Side-chain changes in a minibinder against an Algibacter DUF4240 protein

The target is a DUF4240 domain-containing protein from Algibacter: MKNEYTELLKKIKPRQNLNEYNESKFWELVDKANKTAGNNYNNKIGVMKTLLTNYSADDLIEIDNLLNRLISSKISHTIIAASQIIFKTSEFRATTLLMNLFILKGDNYFQYACQNPELIVKEEIIGFSYETIGDIIEEKYKLKTNELLPTINIDLQISGTPLSLKDYPIKLPKIWEKFG

The starting design is a 67-residue minibinder: FVVEVEFLGKTYKLAFLDEKQLERLARSIAIQIAKENGIDDKKTFEKLWKKVVKKAKEKYKELEKKF

Predicted structure:
Amino acid sequence: MKNEYTELLKKIKPRQNLNEYNESKFWELVDKANKTAGNNYNNKIGVMKTLLTNYSADDLIEIDNLLNRLISSKISHTIIAASQIIFKTSEFRATTLLMNLFILKGDNYFQYACQNPELIVKEEIIGFSYETIGDIIEEKYKLKTNELLPTINIDLQISGTPLSLKDYPIKLPKIWEKFG
Amino acid sequence: FVVEVEFLGKTYKLAFLDEKQLERLARSIAIQIAKENGIDDKKTFEKLWKKVVKKAKEKYKELEKKF
């Protein structure tokens, strides 16, 4: 009884490694995925799975830390609204999916698209997988360590002004016209 | 995204990017609560864990309606 409970407690660990993977090297990894896979998100995810196979458990945690910071530093109510229109859902995962799409297009695109989410076009969404780089990291970490990815409670502040559903056609007219 | 859950007089903030991340964090919180309250029985912990996850998901759905 206590041994089974103690083993369960060991499987769910708080994250101790808070270092970020080198950002320039991460963007180089994304650039390799773009060159190999072209502009198709699903193909880029497939290439990322291959590229991340040889990364150490610590590197995987550090890439996840970098991703958390990239997303949390840019997430905004405008991006949330855009993702809900694009993916036709109120699920919070839609925002993570959209931001992963922006990340996998590269550093310059990510920086610009987070400020201008109306940049996205329908062709980028066709056949879209619901898999993220974070999902890949979790899977690879478990394969390498036989343990769950350690938990972290990120510090998250969503920038900008909350939008209501009635605001979407008015404040995001280009996305509404394309996807609405 | 952030929700707050209350258990045994303490409030826990759970920050997440999706529901999967929220569920993992809720399980970590249940372990913290169990350690703080001396819960060492598997059945009691599983009931606590399920209650924490359920409350976190309820707060998730309440927050989702605002968006």
């Amino acid at each position: 009884m206590k041994n089974e409970y103690t083993e369960l407690l060991k499987k769910i660990k708080p994250r101790q490694n808070l270092n970020e993977y080198n950002e320039s090297k991460f963007w180089e990894l994304v650039d390799k995925a773009n060159k190999t896979a072209g502009n198709n998100y699903n193909n880029k995810i497939g290439v990322m799975k291959t590229l991340l196979t040889n990364y150490s458990a610590d590197d995987l945690i550090e890439i996840d830390n970098l991703l958390n910071r990239l997303i949390s530093s840019k997430i905004s109510h405008t991006i949330i609204a855009a993702s809900q229109i694009i993916f036709k859902t109120s699920e919070f995962r839609a925002t993570t999916l959209l931001m992963n799409l922006f990340i996998l297009k590269g550093d310059n695109y990510f920086q610009y698209a987070c400020q201008n989410p109306e940049l996205i076009v329908k062709e980028e969404i066709i056949g879209f997988s619901y898999e993220t780089i974070g999902d890949i990291i979790e899977e690879k970490y478990k394969l390498k360590t036989n343990e769950l990815l350690p938990t972290i409670n990120i510090d998250l502040q969503i920038s900008g002004t909350p939008l209501s559903l009635k605001d979407y056609p008015i404040k995001l007219p280009k996305i509404w016209e394309k996807f609405g | 995204f952030v929700v707050e859950v209350e258990f045994l007089g303490k409030t826990y903030k759970l920050a997440f990017l999706d529901e999967k991340q929220l569920e993992r964090l809720a399980r970590s919180i249940a372990i913290q609560i169990a350690k703080e309250n001396g819960i060492d029985d598997k059945k009691t912990f599983e009931k606590l864990w399920k209650k924490v996850v359920k409350k976190a998901k309820e707060k998730y759905k309440e927050l989702e309606k605002k968006f």

The target's site includes a largely hydrophobic patch (Ile75, His77, Ile80, Phe92), a loop running through Thr151 to Ile158, the acidic pair Asp135 and Glu138, and an N-terminal stretch bearing Tyr5, Leu9 and Ile12. All structures and shifts in binding described here are computed, and none is confirmed by measurement. Each mutant alters the binder and is compared with its parent, the best design so far.

Does glycine in place of Ala15 damage the interface? No, it is predicted to benefit binding greatly. Ala15, in the binder's second strand, makes a backbone hydrogen bond to target Asn153 and rests against Ile154. Glycine keeps that bond and pairs backbone to backbone with Ile154, while binder Asp18 loses its salt bridge to target Arg93. Removing the methyl group probably lets the main chains draw closer. This mutant becomes the parent.

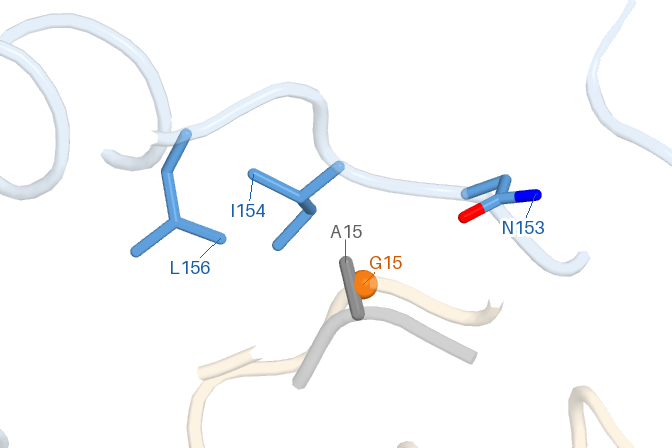
Glycine (orange) in place of binder Ala15 (gray), with target Asn153, Ile154 and Leu156 in blue. Only one of the repeated predictions is pictured each time, with dashes for its possible hydrogen bonds; a bond that most other predictions lack is treated as absent in the text.

Is histidine in place of Lys20 likely to hurt the interaction? Yes, the predicted harm is large. From the binder's first helix, Lys20 forms salt bridges with target Asp135 and Glu138, whereas the mutant cannot be placed reliably on the target. Histidine, shorter and mostly uncharged, is presumably a poor partner for these acids.

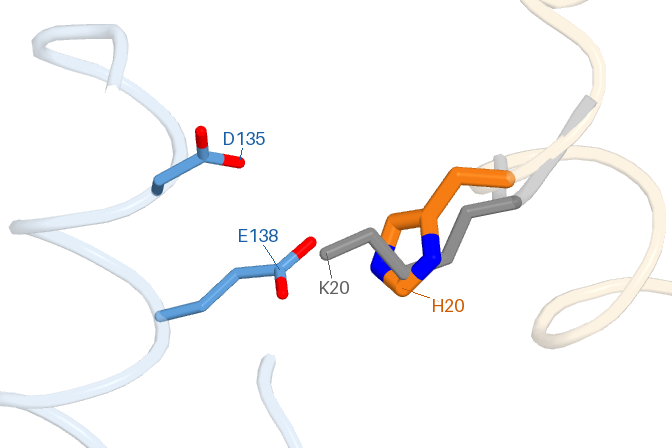
Histidine in place of Lys20, laid onto the parent's pose beside target Asp135 and Glu138.

Can a mutant with leucine in place of Phe1 out-bind the parent? No, it is predicted to fall far short. Phe1, in the first strand, nestles among target Ile75, Ile80, Phe92, Thr95 and Ile158. With leucine, no dependable complex emerges. Hydrophobicity alone seems insufficient, perhaps because spanning this patch takes a broad ring.

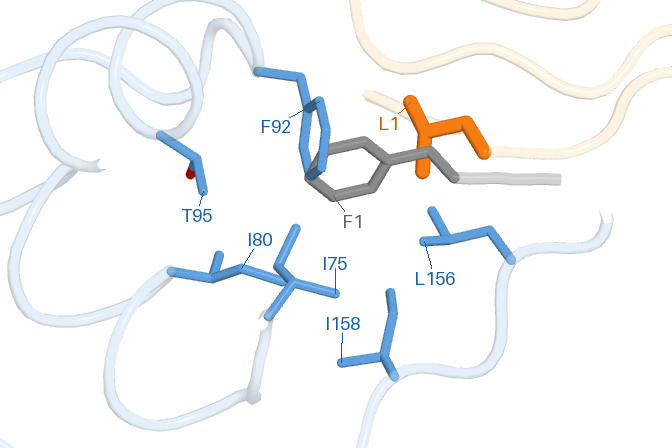
Leucine in place of Phe1, with target Ile75, Ile80, Phe92 and Ile158.

With valine in place of Phe67, does the binder hold the target any differently? Yes, its modelled hold is much weaker. The binder's last residue lies against target His77, Ile80 and Phe92, but valine reaches only Phe92 and is probably too small to cover the patch. Binder Trp49 also loses touch with target Ile12.

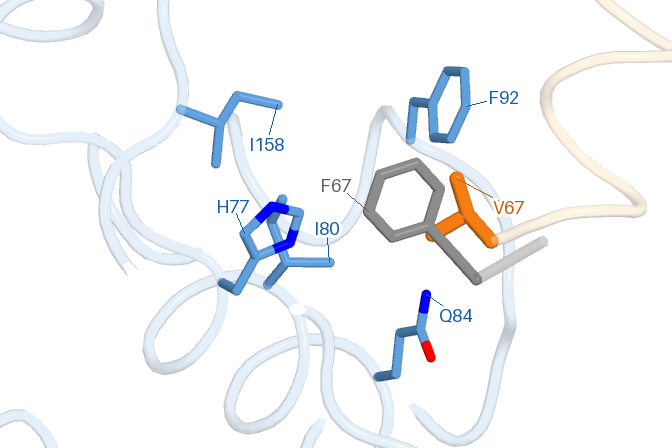
Valine in place of Phe67, with target His77, Ile80 and Phe92.

Is leucine in place of Phe16, together with arginine in place of Lys20, enhancing, neutral or detrimental? Strongly detrimental to predicted affinity. In the parent, Phe16 on the second strand meets target Phe92, and Lys20 pairs with the target's acids. The mutant's position is uncertain. Leucine gives up an aromatic contact and arginine reshapes a positive charge, so either could be responsible.

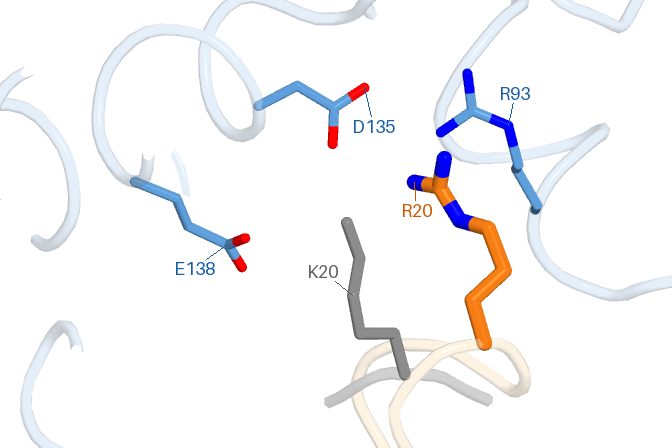
Arginine in place of Lys20, laid onto the parent's pose near target Arg93, Asp135 and Glu138.

Do alanine in place of Gly15 and asparagine in place of Ser28 damage the interface? Yes, binding is expected to suffer badly. Alanine forfeits the backbone pairing with target Ile154. Ser28, in the first helix, both touches and hydrogen-bonds to target Thr151, while asparagine only bonds to its backbone. The earlier comparison at position 15 suggests that alanine could explain the loss, leaving asparagine's effect unclear.

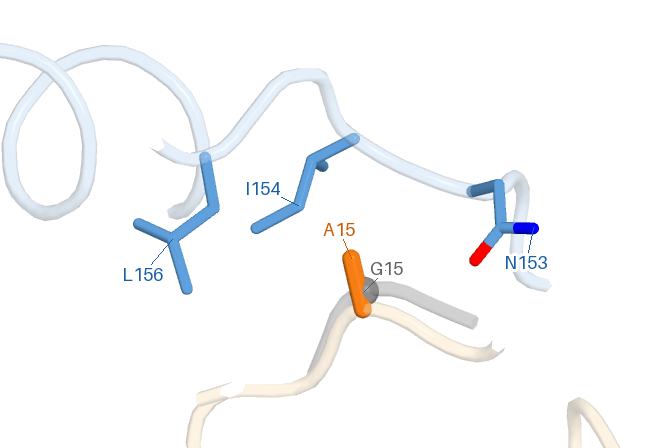
Alanine in place of Gly15, with target Asn153, Ile154 and Leu156.

Would threonine in place of Leu17 hurt the interaction? Yes, severely, according to the prediction. Leu17 sits in a binder loop, contacting target Ile71 and Ile154 and bonding through its backbone to Thr96. The mutant has no convincing bound arrangement. A smaller, polar side chain probably cannot fill the space between those isoleucines.

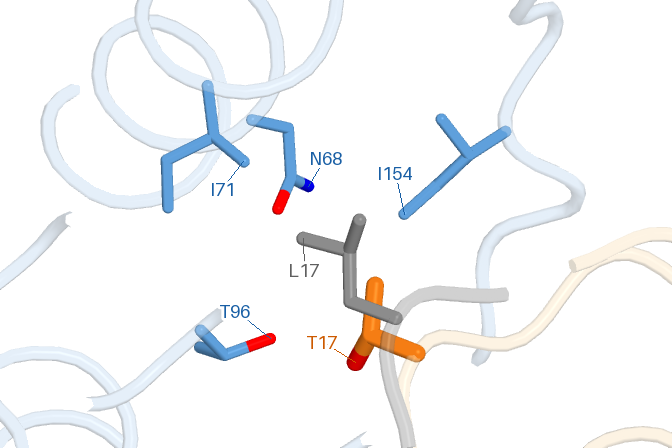
Threonine in place of Leu17, laid onto the parent's pose near target Ile71, Thr96 and Ile154.

Can a mutant with methionine in place of Phe1 and phenylalanine in place of Trp49 out-bind the parent? No, its computed binding is far poorer. The changes remove the ring that Phe1 sets into the hydrophobic patch and shrink a second-helix residue that touches target Leu8 and Ile12. The resulting complex is too uncertain to interpret, and this pair alone cannot separate the effects.

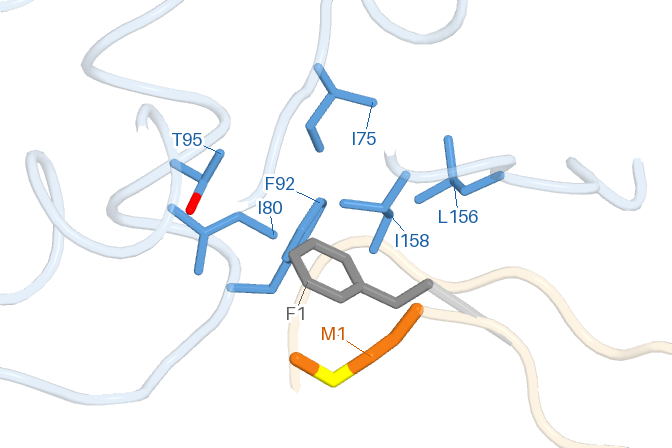
Methionine in place of Phe1, with target Ile75, Ile80, Phe92 and Thr95.

If we put glutamate in place of Arg24 and histidine in place of Glu46, does the hold change? Yes, it is predicted to loosen greatly. Arg24, in the first helix, forms a salt bridge with target Glu138, while Glu46, in the second, has no lasting target contact. No reliable placement is found. Charge reversal beside Glu138 is the likelier cause, though it is not tested alone.

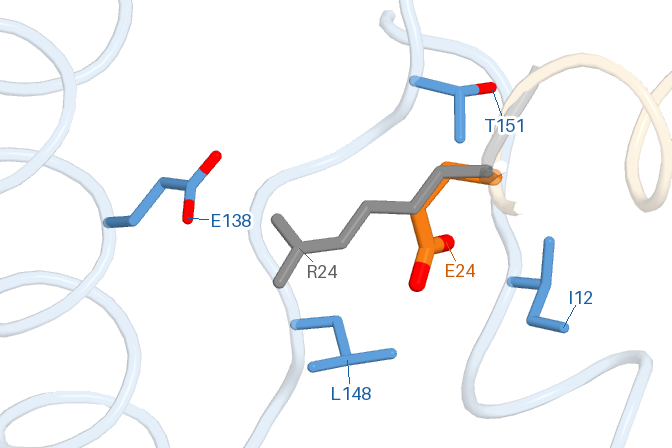
Glutamate in place of Arg24, laid onto the parent's pose near target Glu138, Leu148 and Thr151.

How would you classify tryptophan in place of Tyr60: enhancing, neutral or detrimental? Detrimental, by a wide predicted margin. Tyr60, in the second helix, leans on target Phe92, and the mutant's binding geometry is unresolved. Several binder side chains surround Phe92, so there may be no room for a larger ring system.

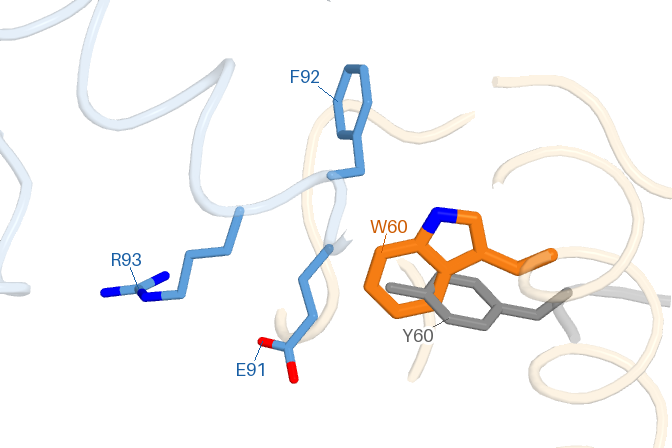
Tryptophan in place of Tyr60, with target Glu91, Phe92 and Arg93.

Do methionine in place of Ile31 and tyrosine in place of Phe67 damage the interface? Yes, predicted binding suffers. Binder Met31, in the first helix, still meets target Leu8, Leu9 and Ile12, and binder Tyr67 still meets target His77, Ile80 and Phe92. These unchanged contacts do not explain the decline.

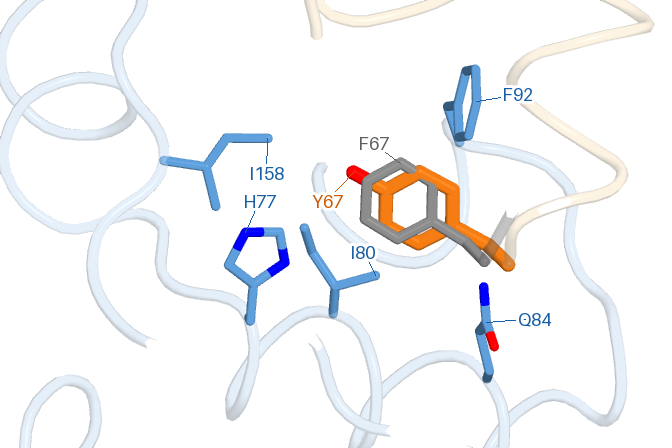
Tyrosine in place of Phe67, with target His77, Ile80, Gln84 and Phe92.

Is methionine in place of Phe1, on its own, likely to hurt? Yes, a large loss of binding is predicted. With Trp49 intact, the binder still finds no trustworthy position, so this change alone is enough. A flexible chain apparently cannot replace the flat ring among target Ile75, Ile80 and Phe92.

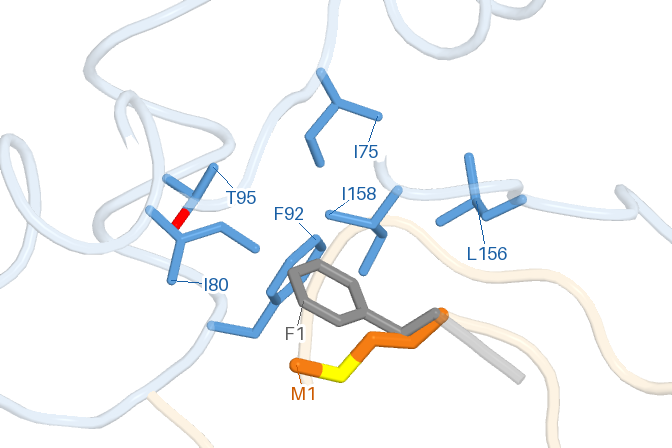
Methionine in place of Phe1, with target Ile75, Ile80, Phe92 and Ile158.

Can a mutant with glutamine in place of Phe1 and methionine in place of Ala34 out-bind the parent? No, it is expected to bind far less well. Glutamine brings a polar amide to the hydrophobic patch, and methionine adds bulk where the first helix meets target Tyr5. The complex is poorly defined. The other changes at position 1 make glutamine a suspect without clearing methionine.

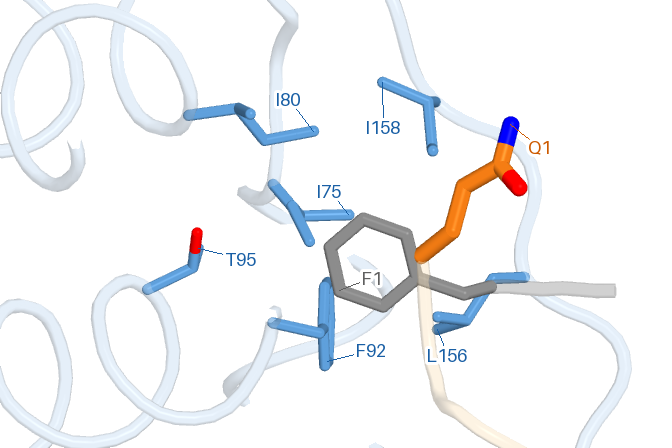
Glutamine in place of Phe1, with target Ile75, Ile80, Phe92 and Leu156.

With threonine in place of Lys13 and leucine in place of Phe67, does the binder hold on differently? Yes, it loses much of its modelled grip. Binder Thr13, in the second strand, preserves the backbone bond to target Asn153. Leucine retains target Ile80 and Phe92 but misses His77, as valine does. Shorter reach at position 67 is a plausible cause, although threonine may contribute.

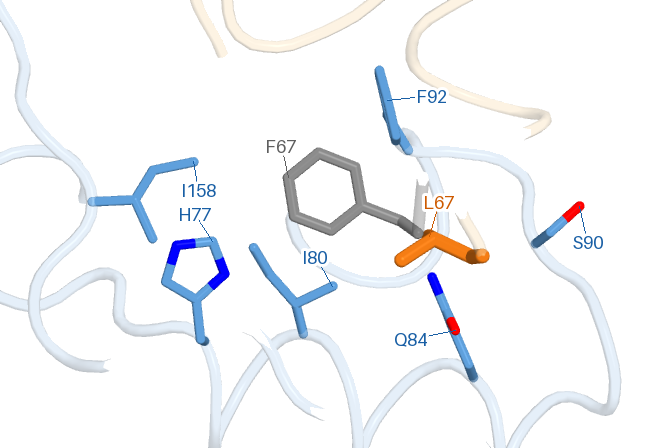
Leucine in place of Phe67, with target His77, Ile80 and Phe92.

Is serine in place of Gln21, with methionine in place of Ile31, enhancing, neutral or detrimental? Highly detrimental to computed affinity. In the parent's first helix, Gln21 only grazes target Asn68 and Ile154, while Ile31 rests on the target's N-terminal stretch. This mutant has no clear placement. The earlier Met31 mutant keeps its contacts, which hints that serine, or the combination, is at fault.

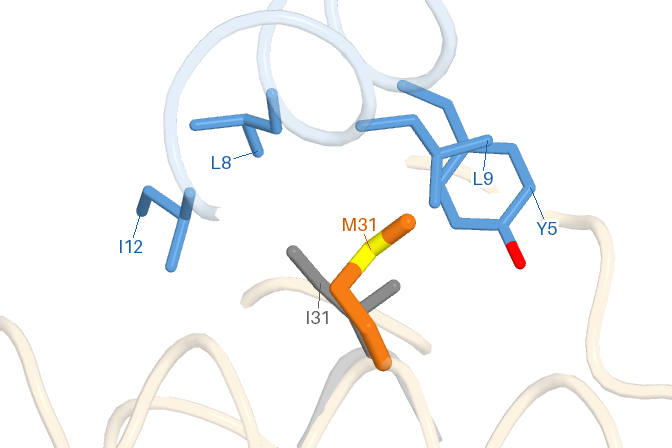
Methionine in place of Ile31, laid onto the parent's pose near target Tyr5, Leu8, Leu9 and Ile12.

Do isoleucine in place of Leu17 and histidine in place of Lys20 damage the interface? Yes, predicted binding drops sharply. Isoleucine shifts the branch point of a side chain facing target Ile71 and Ile154, and histidine largely removes the charge facing target Asp135 and Glu138. The bound structure is in doubt. Histidine alone has that effect, so little can be concluded about isoleucine.

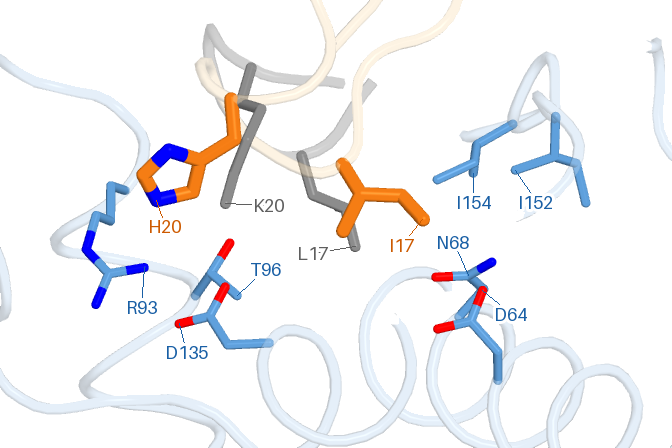
Isoleucine in place of Leu17 and histidine in place of Lys20, laid onto the parent's pose near target Asn68, Thr96, Asp135 and Ile154.

Are glutamate in place of Trp49 and alanine in place of Tyr60 likely to hurt the interaction? No, they are predicted to help. Binder Glu49 gives up tryptophan's contacts with target Leu8 and Ile12, while binder Ala60 still touches target Phe92. Elsewhere, binder Leu17 gains contact with target Asn68, and binder Glu19 bonds to the backbone of target Phe92 despite nearing the target's like-charged Glu91. Less bulk at position 60 may allow a closer fit, consistent with tryptophan's poor showing there, but neither change is isolated. Both are kept.

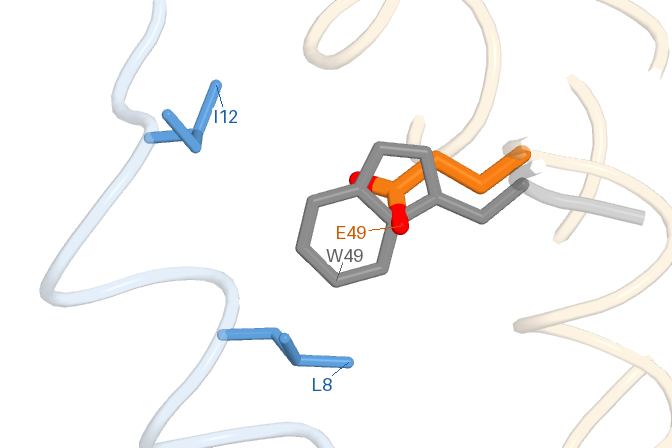
Glutamate in place of Trp49, with target Leu8 and Ile12.

The best design of the series carries Gly15, Glu49 and Ala60, and is predicted to bind far better than the start: FVVEVEFLGKTYKLGFLDEKQLERLARSIAIQIAKENGIDDKKTFEKLEKKVVKKAKEKAKELEKKF

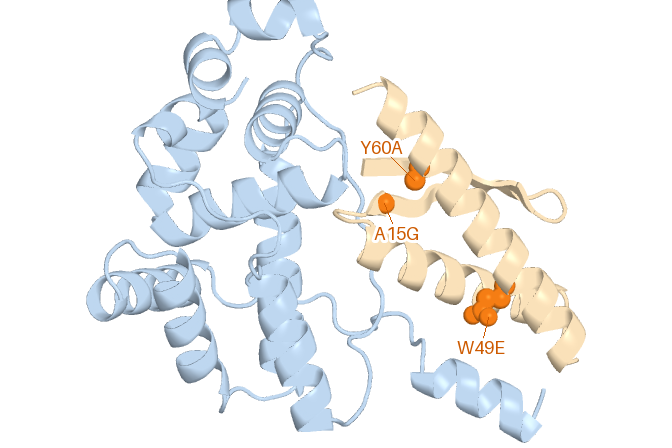
The final complex, with the target pale blue, the binder pale orange and the side chains that differ from the start as orange spheres.

For this target, the predictions favor phenylalanine at binder positions 1 and 67, covering the hydrophobic patch around target Ile80 and Phe92, with binder Phe16 and Leu63 alongside. They favor glycine at 15 for backbone pairing with target Ile154, and leucine at 17 against target Ile71 and Ile154. The target's acidic pair is best met by lysine at 20 and probably arginine at 24. Binder Ser28 and Ile31 extend the interface to target Thr151 and the N-terminal stretch, though neither is varied alone.

The predictions disfavor non-aromatic side chains at 1 and 67, even a methyl group at 15, threonine at 17, histidine at 20, tryptophan at 60 and probably a negative charge at 24. Not every aromatic contact needs preserving, since glutamate at 49 and alanine at 60, taken together, are favored over the rings they replace.